Editing a nanobody against an Ignavibacteriales protein

The target is a secretion system C-terminal sorting domain-containing protein from Ignavibacteriales.

Target sequence: MYAVLDQENAITEIHEDNNKGYNILGVSPVLGLEDAANILPEDYALYQSYPNPFNPSTTIKYSIPNSDIVNIKVFDILGREVAVLLNEYKPAGTYNIEFNASRFASGVYFYQLHSGNFVETKKMVLLK

Starting nanobody, numbered sequentially along its chain: EVQLVESGGGLVQAGGSLRLSCVASGIIFSDLPLAWYRQPPGNERDWVATIYGSGPYEADSVKGRFTVSRDNAKNTLYLQMNSLEPEDTATYYCWDLLHGIWGQGTLVTVSS

Predicted starting complex, target first:
Amino acid sequence: MYAVLDQENAITEIHEDNNKGYNILGVSPVLGLEDAANILPEDYALYQSYPNPFNPSTTIKYSIPNSDIVNIKVFDILGREVAVLLNEYKPAGTYNIEFNASRFASGVYFYQLHSGNFVETKKMVLLK
Amino acid sequence: EVQLVESGGGLVQAGGSLRLSCVASGIIFSDLPLAWYRQPPGNERDWVATIYGSGPYEADSVKGRFTVSRDNAKNTLYLQMNSLEPEDTATYYCWDLLHGIWGQGTLVTVSS
Repeated sequence: MYAVLDQENAITEIHEDNNKGYNILGVSPVLGLEDAANILPEDYALYQSYPNPFNPSTTIKYSIPNSDIVNIKVFDILGREVAVLLNEYKPAGTYNIEFNASRFASGVYFYQLHSGNFVETKKMVLLK
Repeated sequence: EVQLVESGGGLVQAGGSLRLSCVASGIIFSDLPLAWYRQPPGNERDWVATIYGSGPYEADSVKGRFTVSRDNAKNTLYLQMNSLEPEDTATYYCWDLLHGIWGQGTLVTVSS
């Protein structure tokens, strides 16, 4: 597999599995008419997980404008950390990660993105 | 600037009491979970108590001895600690889940 930026905003790395990234030049979905500027996020974002409510899996979408360590944690209603979904270096880009809550009880959970100085927390509801 | 400031720690004899305070500035505490954690010397940070919805919630190790509460008018979270034991010796931290921030900590030392 070749992931080389050998031309202006050419193909770069592609993440596999649940934590797939989109950080390549130019060839965007129907709405992405500009080159890499429309693909690379300008701001941090943490999106509402989907589906929500969920059973037992949901997808968390997030964006980082700077390559850095990305940490995603899940907390219960008491504020206790119950899972770490991600704690690794990511290139700037927009990503999806799956949370599989098969081993968790129904209830309200919170997921939190931390990267650089950016921190954002959102709520999700597990209904088994 | 946004910060949480804990106070009320100190040296106390076993069986004694302390009340810790956590004052927020730059943010207003929400109705989402607010918690106290503690880090004993040489150990990991452990959950102590949370206030969320109608109830305080306490870890089993402190149930009946510690009470978490809040005063919305003062934007302050409290931890009332009674019947202190030497194993309660730790740095105590305030945690605001919504904003993802910790306080700087306040040291509690319980002597035998």

Every structure and binding verdict here comes from computation rather than experiment.

1. Problem: The starting nanobody is the first reference, the design a candidate is built from and compared with. Its L32, in CDR1, rests against target F110. Classify the predicted effect of L32M on binding as increased, decreased or unchanged. Solution: Greatly increased. M32 also rests against F110, so the contacts alone do not explain the gain. Methionine is unbranched and flexible, and may fit the aromatic ring more comfortably. This candidate becomes the reference.

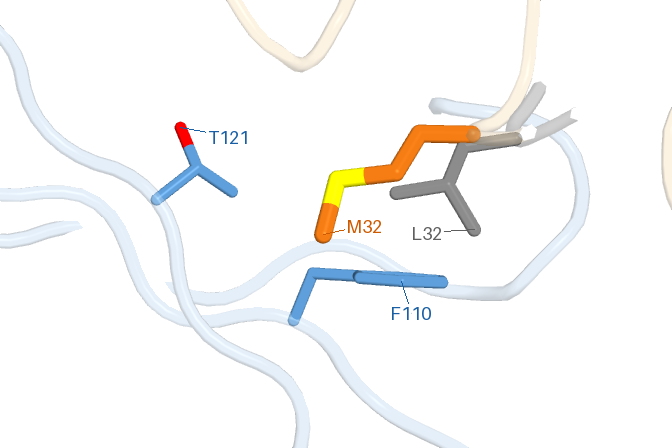
L32M beside target F110 and T121, with the old side chain gray, the new one orange and target residues blue. Each close-up shows one of several predicted models, with close polar atoms joined by dashes; the text counts only contacts that most of the models share.

2. Problem: Binder P33, in CDR1, lies against target I77 and F110, while G100, in CDR3, only grazes target Q112 and V119. Does P33I/G100P make the binder less effective in the model? Solution: Yes, far less, and both edits are dropped. No reliable bound arrangement emerges. Removing one proline and introducing another could reshape both loops, but their effects cannot be separated.

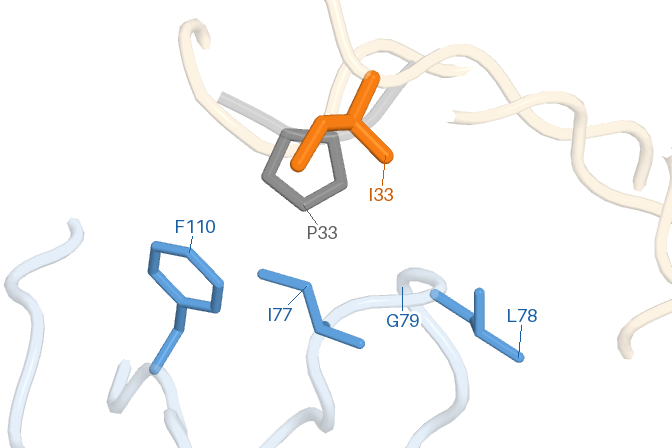
P33I with target I77, L78, G79 and F110.

3. Problem: Binder L97, in CDR3, nestles against target F75 and F110, and its backbone hydrogen-bonds to target Q112 and T121. Choose a predicted label for L97T: beneficial, detrimental or neutral. Solution: Strongly detrimental, so L97 stays. T97 touches target G79 and keeps the bond to Q112, but loses both phenylalanines and the bond to T121. Threonine is probably too short and polar for this aromatic patch.

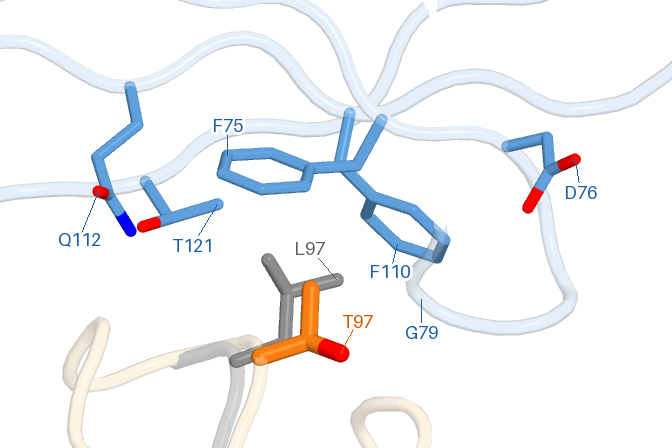
L97T with target F75, G79, F110, Q112 and T121.

4. Problem: Binder Y52, in CDR2, contacts target I77 and F110. Is predicted binding increased, decreased or unchanged by Y52N? Solution: Essentially unchanged, and the reference stands. N52 gives up the ring's packing but hydrogen-bonds to the backbone of I77, while binder P33 trades target I77 for L78 and G79. The new bond may offset the lost nonpolar contact.

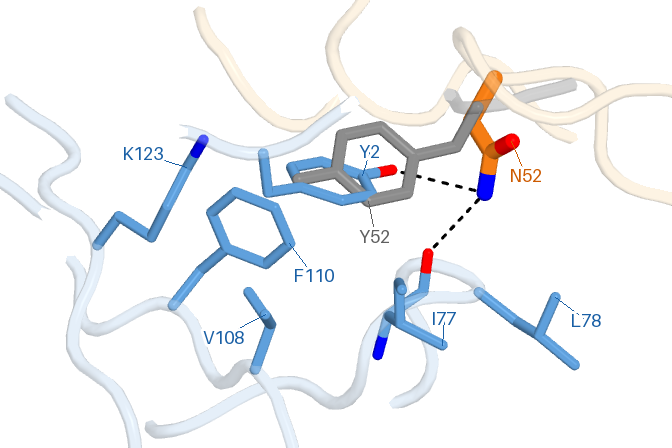
Y52N with target I77, L78 and F110.

5. Problem: In CDR3, binder L98 hydrogen-bonds through its backbone to target T121, and G100 brushes target Q112 and V119. Is the binder predicted to be less effective with L98A/G100S? Solution: No, more effective, and this candidate becomes the reference. A98 keeps the backbone bond, which suggests the leucine side chain is dispensable. S100 hydrogen-bonds to Q112 and sits against V119. Either edit, or both, could supply the gain.

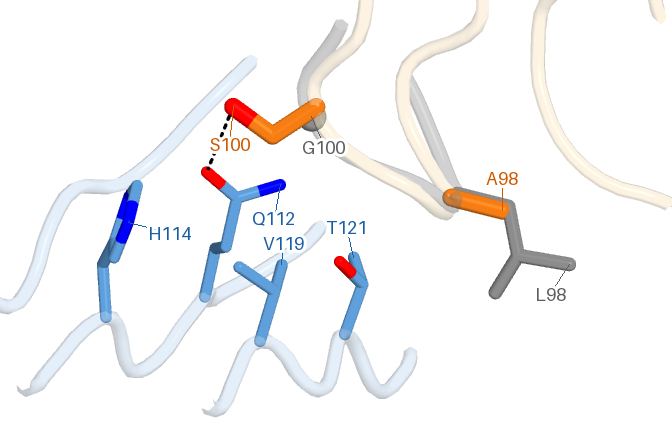
L98A/G100S with target Q112, V119 and T121.

6. Problem: In CDR2, binder Y52 touches target I77 and F110, and binder Y57 touches target I77 and L78. Is Y52L/Y57M beneficial, detrimental or neutral in the model? Solution: Strongly detrimental, and neither edit is kept. L52 retains only I77, and M57 only L78. Losing both rings may leave this target loop too thinly covered, with no new hydrogen bond like that of binder N52 to compensate.

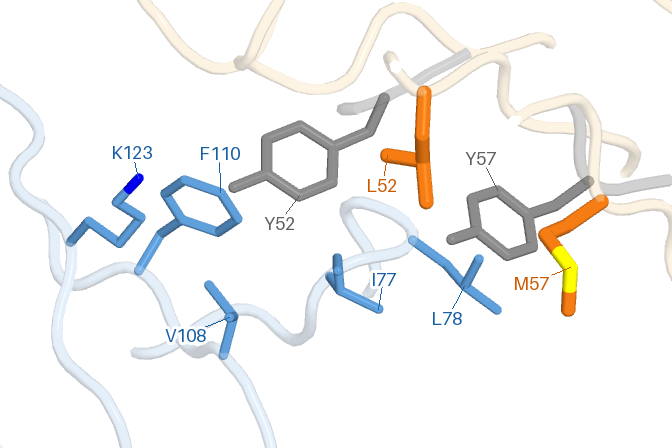
Y52L/Y57M with target I77, L78 and F110.

7. Problem: Binder T50, in CDR2, touches target L78 and hydrogen-bonds to its backbone. Binder L97 meets target F75 and F110, with backbone bonds to Q112 and T121. Classify the effect of T50R/L97R on predicted binding. Solution: Greatly decreased, so the reference stays. The model cannot place this binder with confidence. Long, charged arginines probably suit these nonpolar surroundings poorly, though either could be responsible.

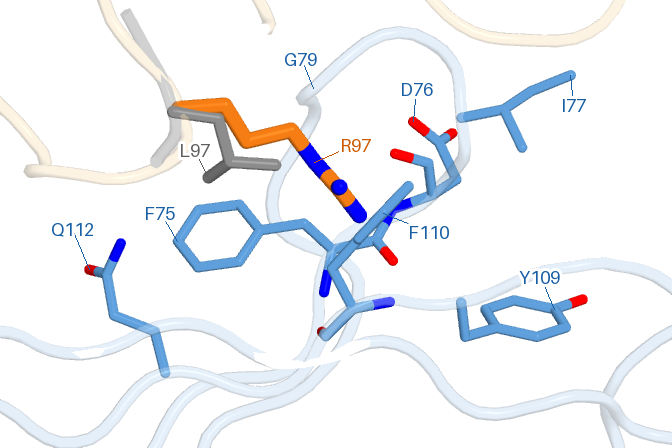
L97R, with the variant laid onto the earlier design's pose, near target F75, F110 and Q112.

8. Problem: Binder T50 offers target L78 both side-chain contact and a hydrogen bond to its backbone. Does T50V alone weaken predicted binding? Solution: Yes, greatly, and T50 stays. The computed complex has no trustworthy arrangement. Valine is about the size of threonine, but has a methyl in place of the hydroxyl. That methyl may crowd the target's polar backbone while offering it no bond.

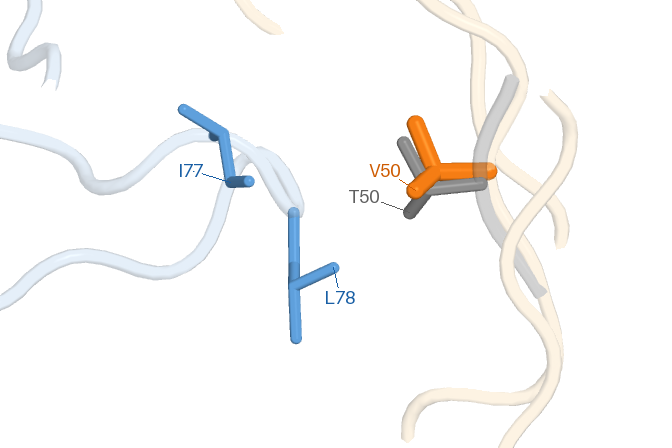
T50V, with the variant laid onto the earlier design's pose, near target I77 and L78.

9. Problem: In the reference carrying A98 and S100, binder L97 still contacts target F75 and F110 and bonds to Q112 and T121. Which predicted label fits L97T here: beneficial, detrimental or neutral? Solution: Strongly detrimental again, and it is discarded. T97 retains only F75, and the binder shifts. Binder M32 leaves target F110 for V119, binder P33 leaves target I77 for T121, and binder W47 loses target R80. Binder D31 also approaches the like-charged target E120. The leucine seems to hold the wider interface in position.

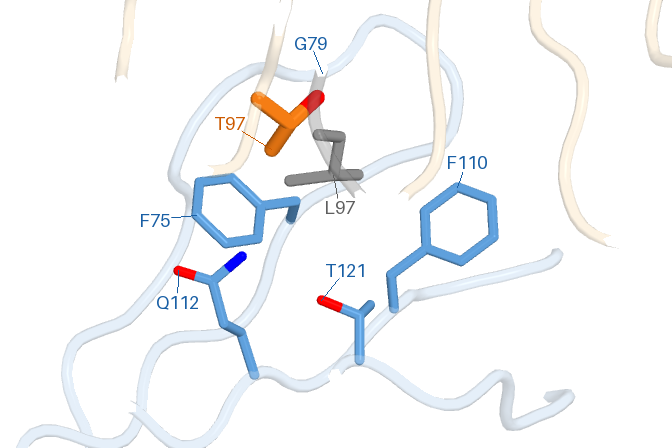
L97T with target F75, F110, Q112 and T121.

10. Problem: Binder T50 touches target L78 and bonds to its backbone, while binder Y57 covers target I77 and L78. Does T50S/Y57V increase, decrease or preserve predicted binding? Solution: It roughly preserves it, so the reference is retained. S50 keeps both the contact and the bond, as its hydroxyl allows. V57 reaches only L78, suggesting that the tyrosine's contact with I77 can be spared.

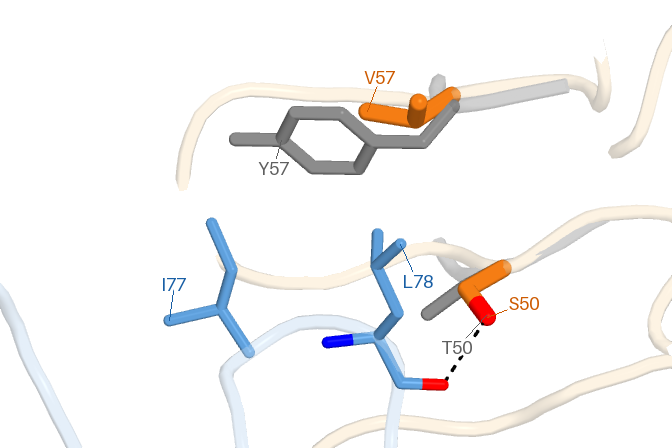
T50S/Y57V with target I77 and L78.

11. Problem: Binder P33 sits against target I77 and F110, and binder Y57 against target I77 and L78. Does P33G/Y57N render the binder less effective in the model? Solution: Yes, far less, and both edits are dropped. No dependable binding position is found. Glycine may loosen CDR1, and asparagine is a poor nonpolar partner for L78, but neither is tested alone.

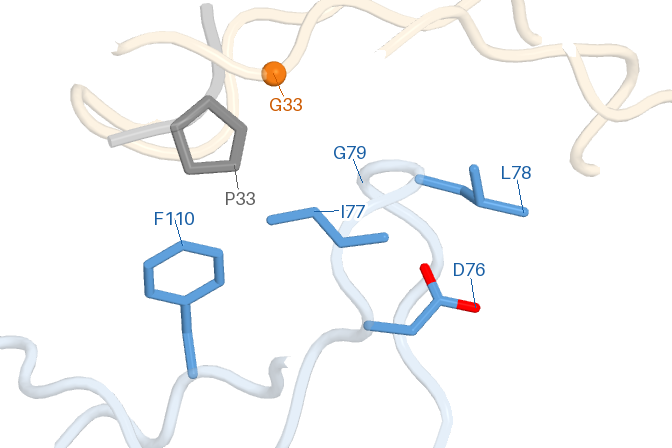
P33G with target I77, L78, G79 and F110.

12. Problem: Binder Y57 contacts target I77 and L78. Binder S100 hydrogen-bonds to target Q112 and touches V119. Choose a predicted label for Y57K/S100A. Solution: About neutral, leaving the reference in place. K57 still touches L78, plausibly through the hydrocarbon part of its side chain. A100 keeps V119 but loses the bond to Q112, so that bond appears to matter little.

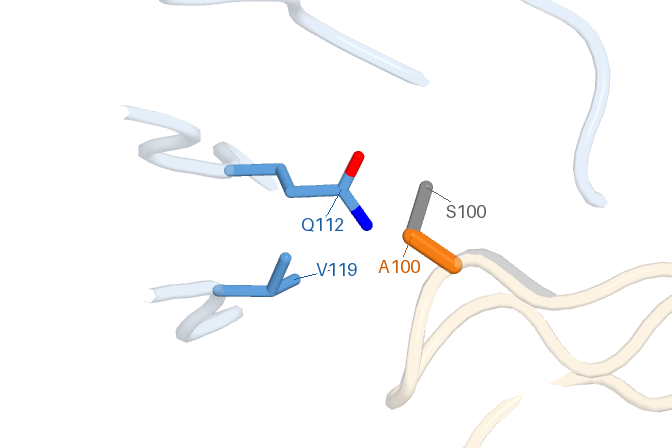
S100A, with the old binder laid onto the new pose, near target Q112 and V119.

13. Problem: Binder T50 touches and bonds to target L78, and the backbone of binder A98 bonds to target T121. Classify the predicted effect of T50M/A98G on binding. Solution: Greatly decreased, and neither edit is kept. G98 preserves its bond, while M50 touches L78 without one. Binder P33 and Y57 both lose target I77. Methionine's bulk may push the target loop away, although glycine could also make CDR3 too flexible.

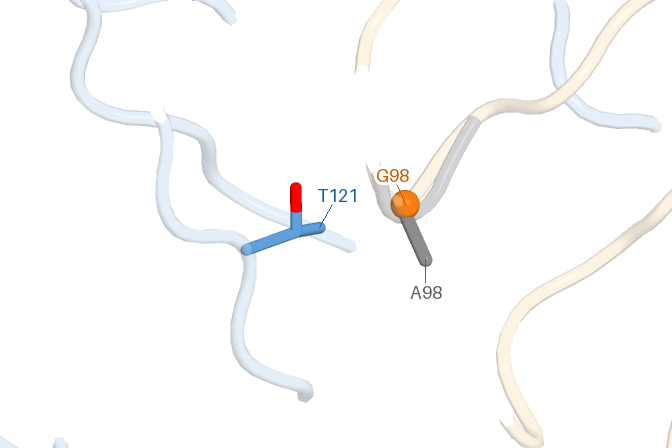
A98G beside target T121.

14. Problem: Binder P33 fits against target I77 and F110. Is P33Y predicted to make the binder less effective? Solution: Yes, far less, so P33 stays. Y33 reaches the same residues, but the binder moves. Binder M32 loses target F110 and T121, and binder Y52 loses F110 too. New contacts, including hydrogen bonds from binder W47 to target L78 and binder S100 to target T121, do not make up for it. The large ring probably displaces its neighbors.

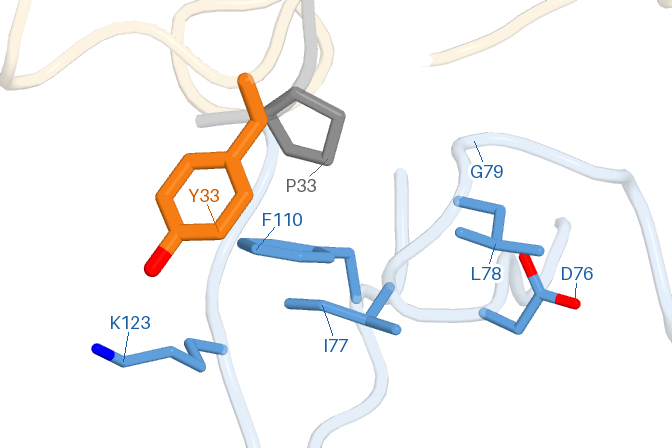
P33Y with target I77, L78, G79 and F110.

15. Problem: Binder T50 lies against target L78 and hydrogen-bonds to its backbone. Is T50A predicted to be beneficial, detrimental or neutral? Solution: About neutral, and T50 is retained. A50 still touches L78, and the binder's framework residue W47 now bonds to that backbone instead. The hydroxyl is therefore not essential. Alanine may leave room for this substitute bond where valine does not.

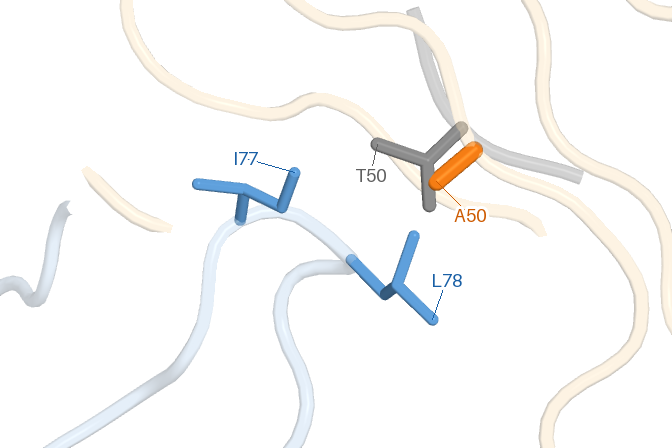
T50A with target I77 and L78.

16. Problem: Binder Y52 contacts target I77 and F110. Binder L97 contacts target F75 and F110, with backbone bonds to Q112 and T121. Is predicted binding increased, decreased or unchanged by Y52S/L97V? Solution: Decreased, so the reference stands. S52 only skims I77. V97 touches target F75 and G79 and keeps the Q112 bond, but loses the one to T121. Neither shorter side chain reaches F110, a likely cost that cannot be divided between the edits.

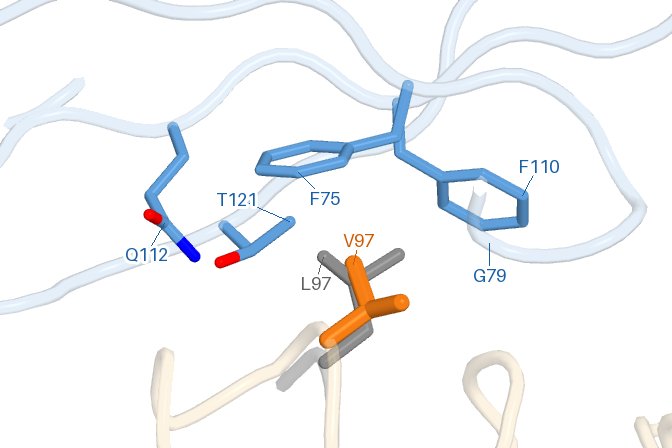
L97V with target F75, G79, F110, Q112 and T121.

17. Problem: Binder I28, in CDR1, makes no lasting target contact, while binder S100 bonds to target Q112 and touches V119. Does I28T/S100G make the binder less effective in the model? Solution: No, more effective, and this candidate becomes the reference. T28 also lacks a steady contact, G100 only grazes Q112 and V119, and binder W95 gains contact with target G79. These changes do not clearly explain the gain or assign it to one edit. They do suggest that candidate 5's serine bond is dispensable.

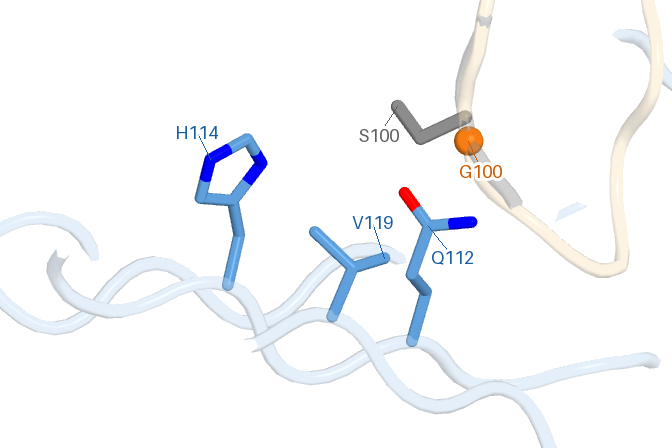
S100G with target Q112, H114 and V119.

18. Problem: Binder G100 makes only glancing contact with target Q112 and V119. Choose a predicted label for G100F: beneficial, detrimental or neutral. Solution: Strongly detrimental, so G100 stays. F100 settles against target F75 and Q112, but binder W95 loses target F75 and G79, and binder W47 loses target R80. The new ring seems to compete with the tryptophan for F75.

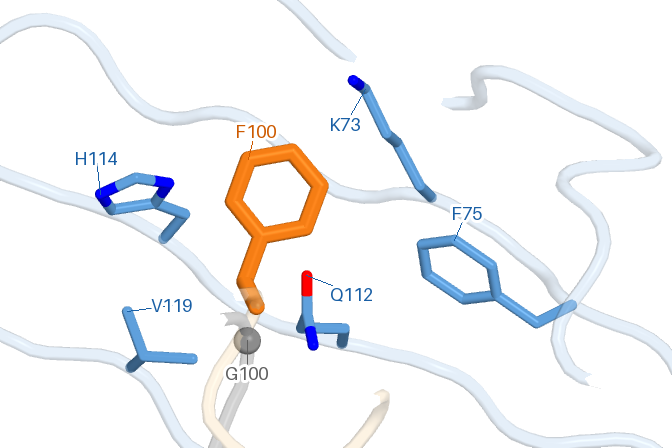
G100F with target F75, Q112 and V119.

19. Problem: Binder T50 touches and bonds to target L78, and binder G100 lightly brushes target Q112 and V119. Classify the effect of T50H/G100P on predicted binding. Solution: Greatly decreased, and both edits are dropped. The model settles on no convincing complex. Histidine may crowd L78 and proline may distort CDR3, but the pair does not show which matters more.

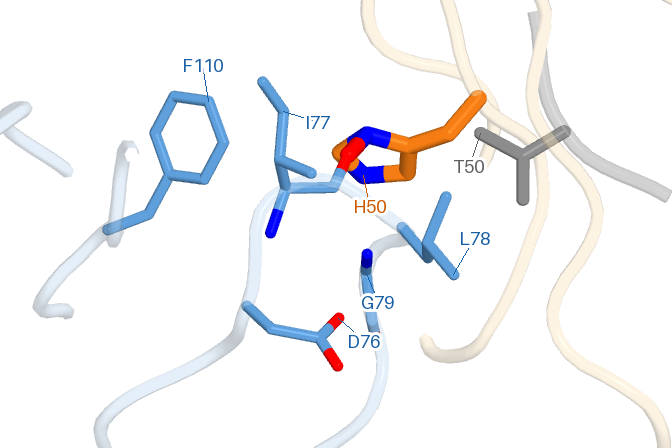
T50H with target I77, L78 and G79.

The best design overall is candidate 17, which carries I28T/L32M/L98A and has glycine restored at position 100. Its interface is modelled with confidence, and it is predicted to bind far better than the starting nanobody.

Final sequence: EVQLVESGGGLVQAGGSLRLSCVASGITFSDMPLAWYRQPPGNERDWVATIYGSGPYEADSVKGRFTVSRDNAKNTLYLQMNSLEPEDTATYYCWDLAHGIWGQGTLVTVSS

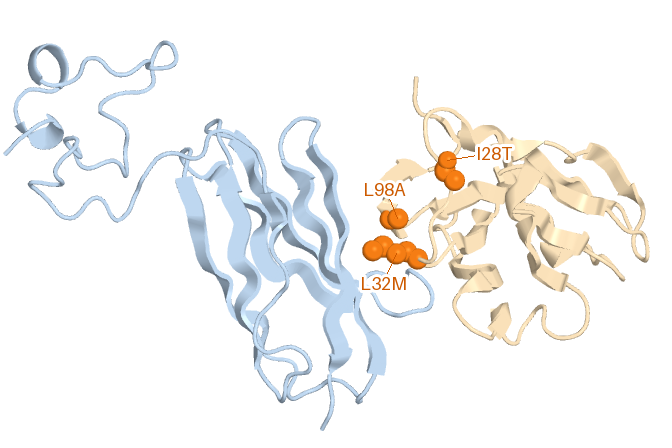
The whole final complex, with the target pale blue, the binder pale orange and side chains that differ from the start as orange spheres.

What does this target want from a binder? The predictions favor nonpolar cover for its strand residues F75 and F110. Binder L97 reaches both, while threonine or valine there loses F110. Binder W95 adds contact with F75. Methionine is favored over leucine at binder position 32, where it ends up against target F110, T121 and K122. Compact P33 links target F110 with I77, and every candidate replacing it fares much worse. The backbone of binder L97 bonds to target Q112 and T121, and that of A98 to T121, with alanine enough at that position.

The target loop from I77 to R80 calls for both packing and hydrogen bonds to its backbone. Binder Y37 and W95 bond to target G79, W47 covers target L78 and R80, and T50 bonds to L78. At binder position 50, the predictions favor threonine, serine or alanine, and disfavor valine and the candidates carrying larger residues. Binder Y52 and Y57 cover the loop's nonpolar side chains and allow some substitution: asparagine is tolerated at 52, as are valine and lysine at 57 within paired edits, but both candidates that replace one of these tyrosines with leucine or serine fare worse.

Finally, the predictions favor keeping binder position 100 small, as glycine, serine or alanine. They argue against aromatic rings at positions 33 and 100, where the added bulk comes at the expense of neighboring contacts.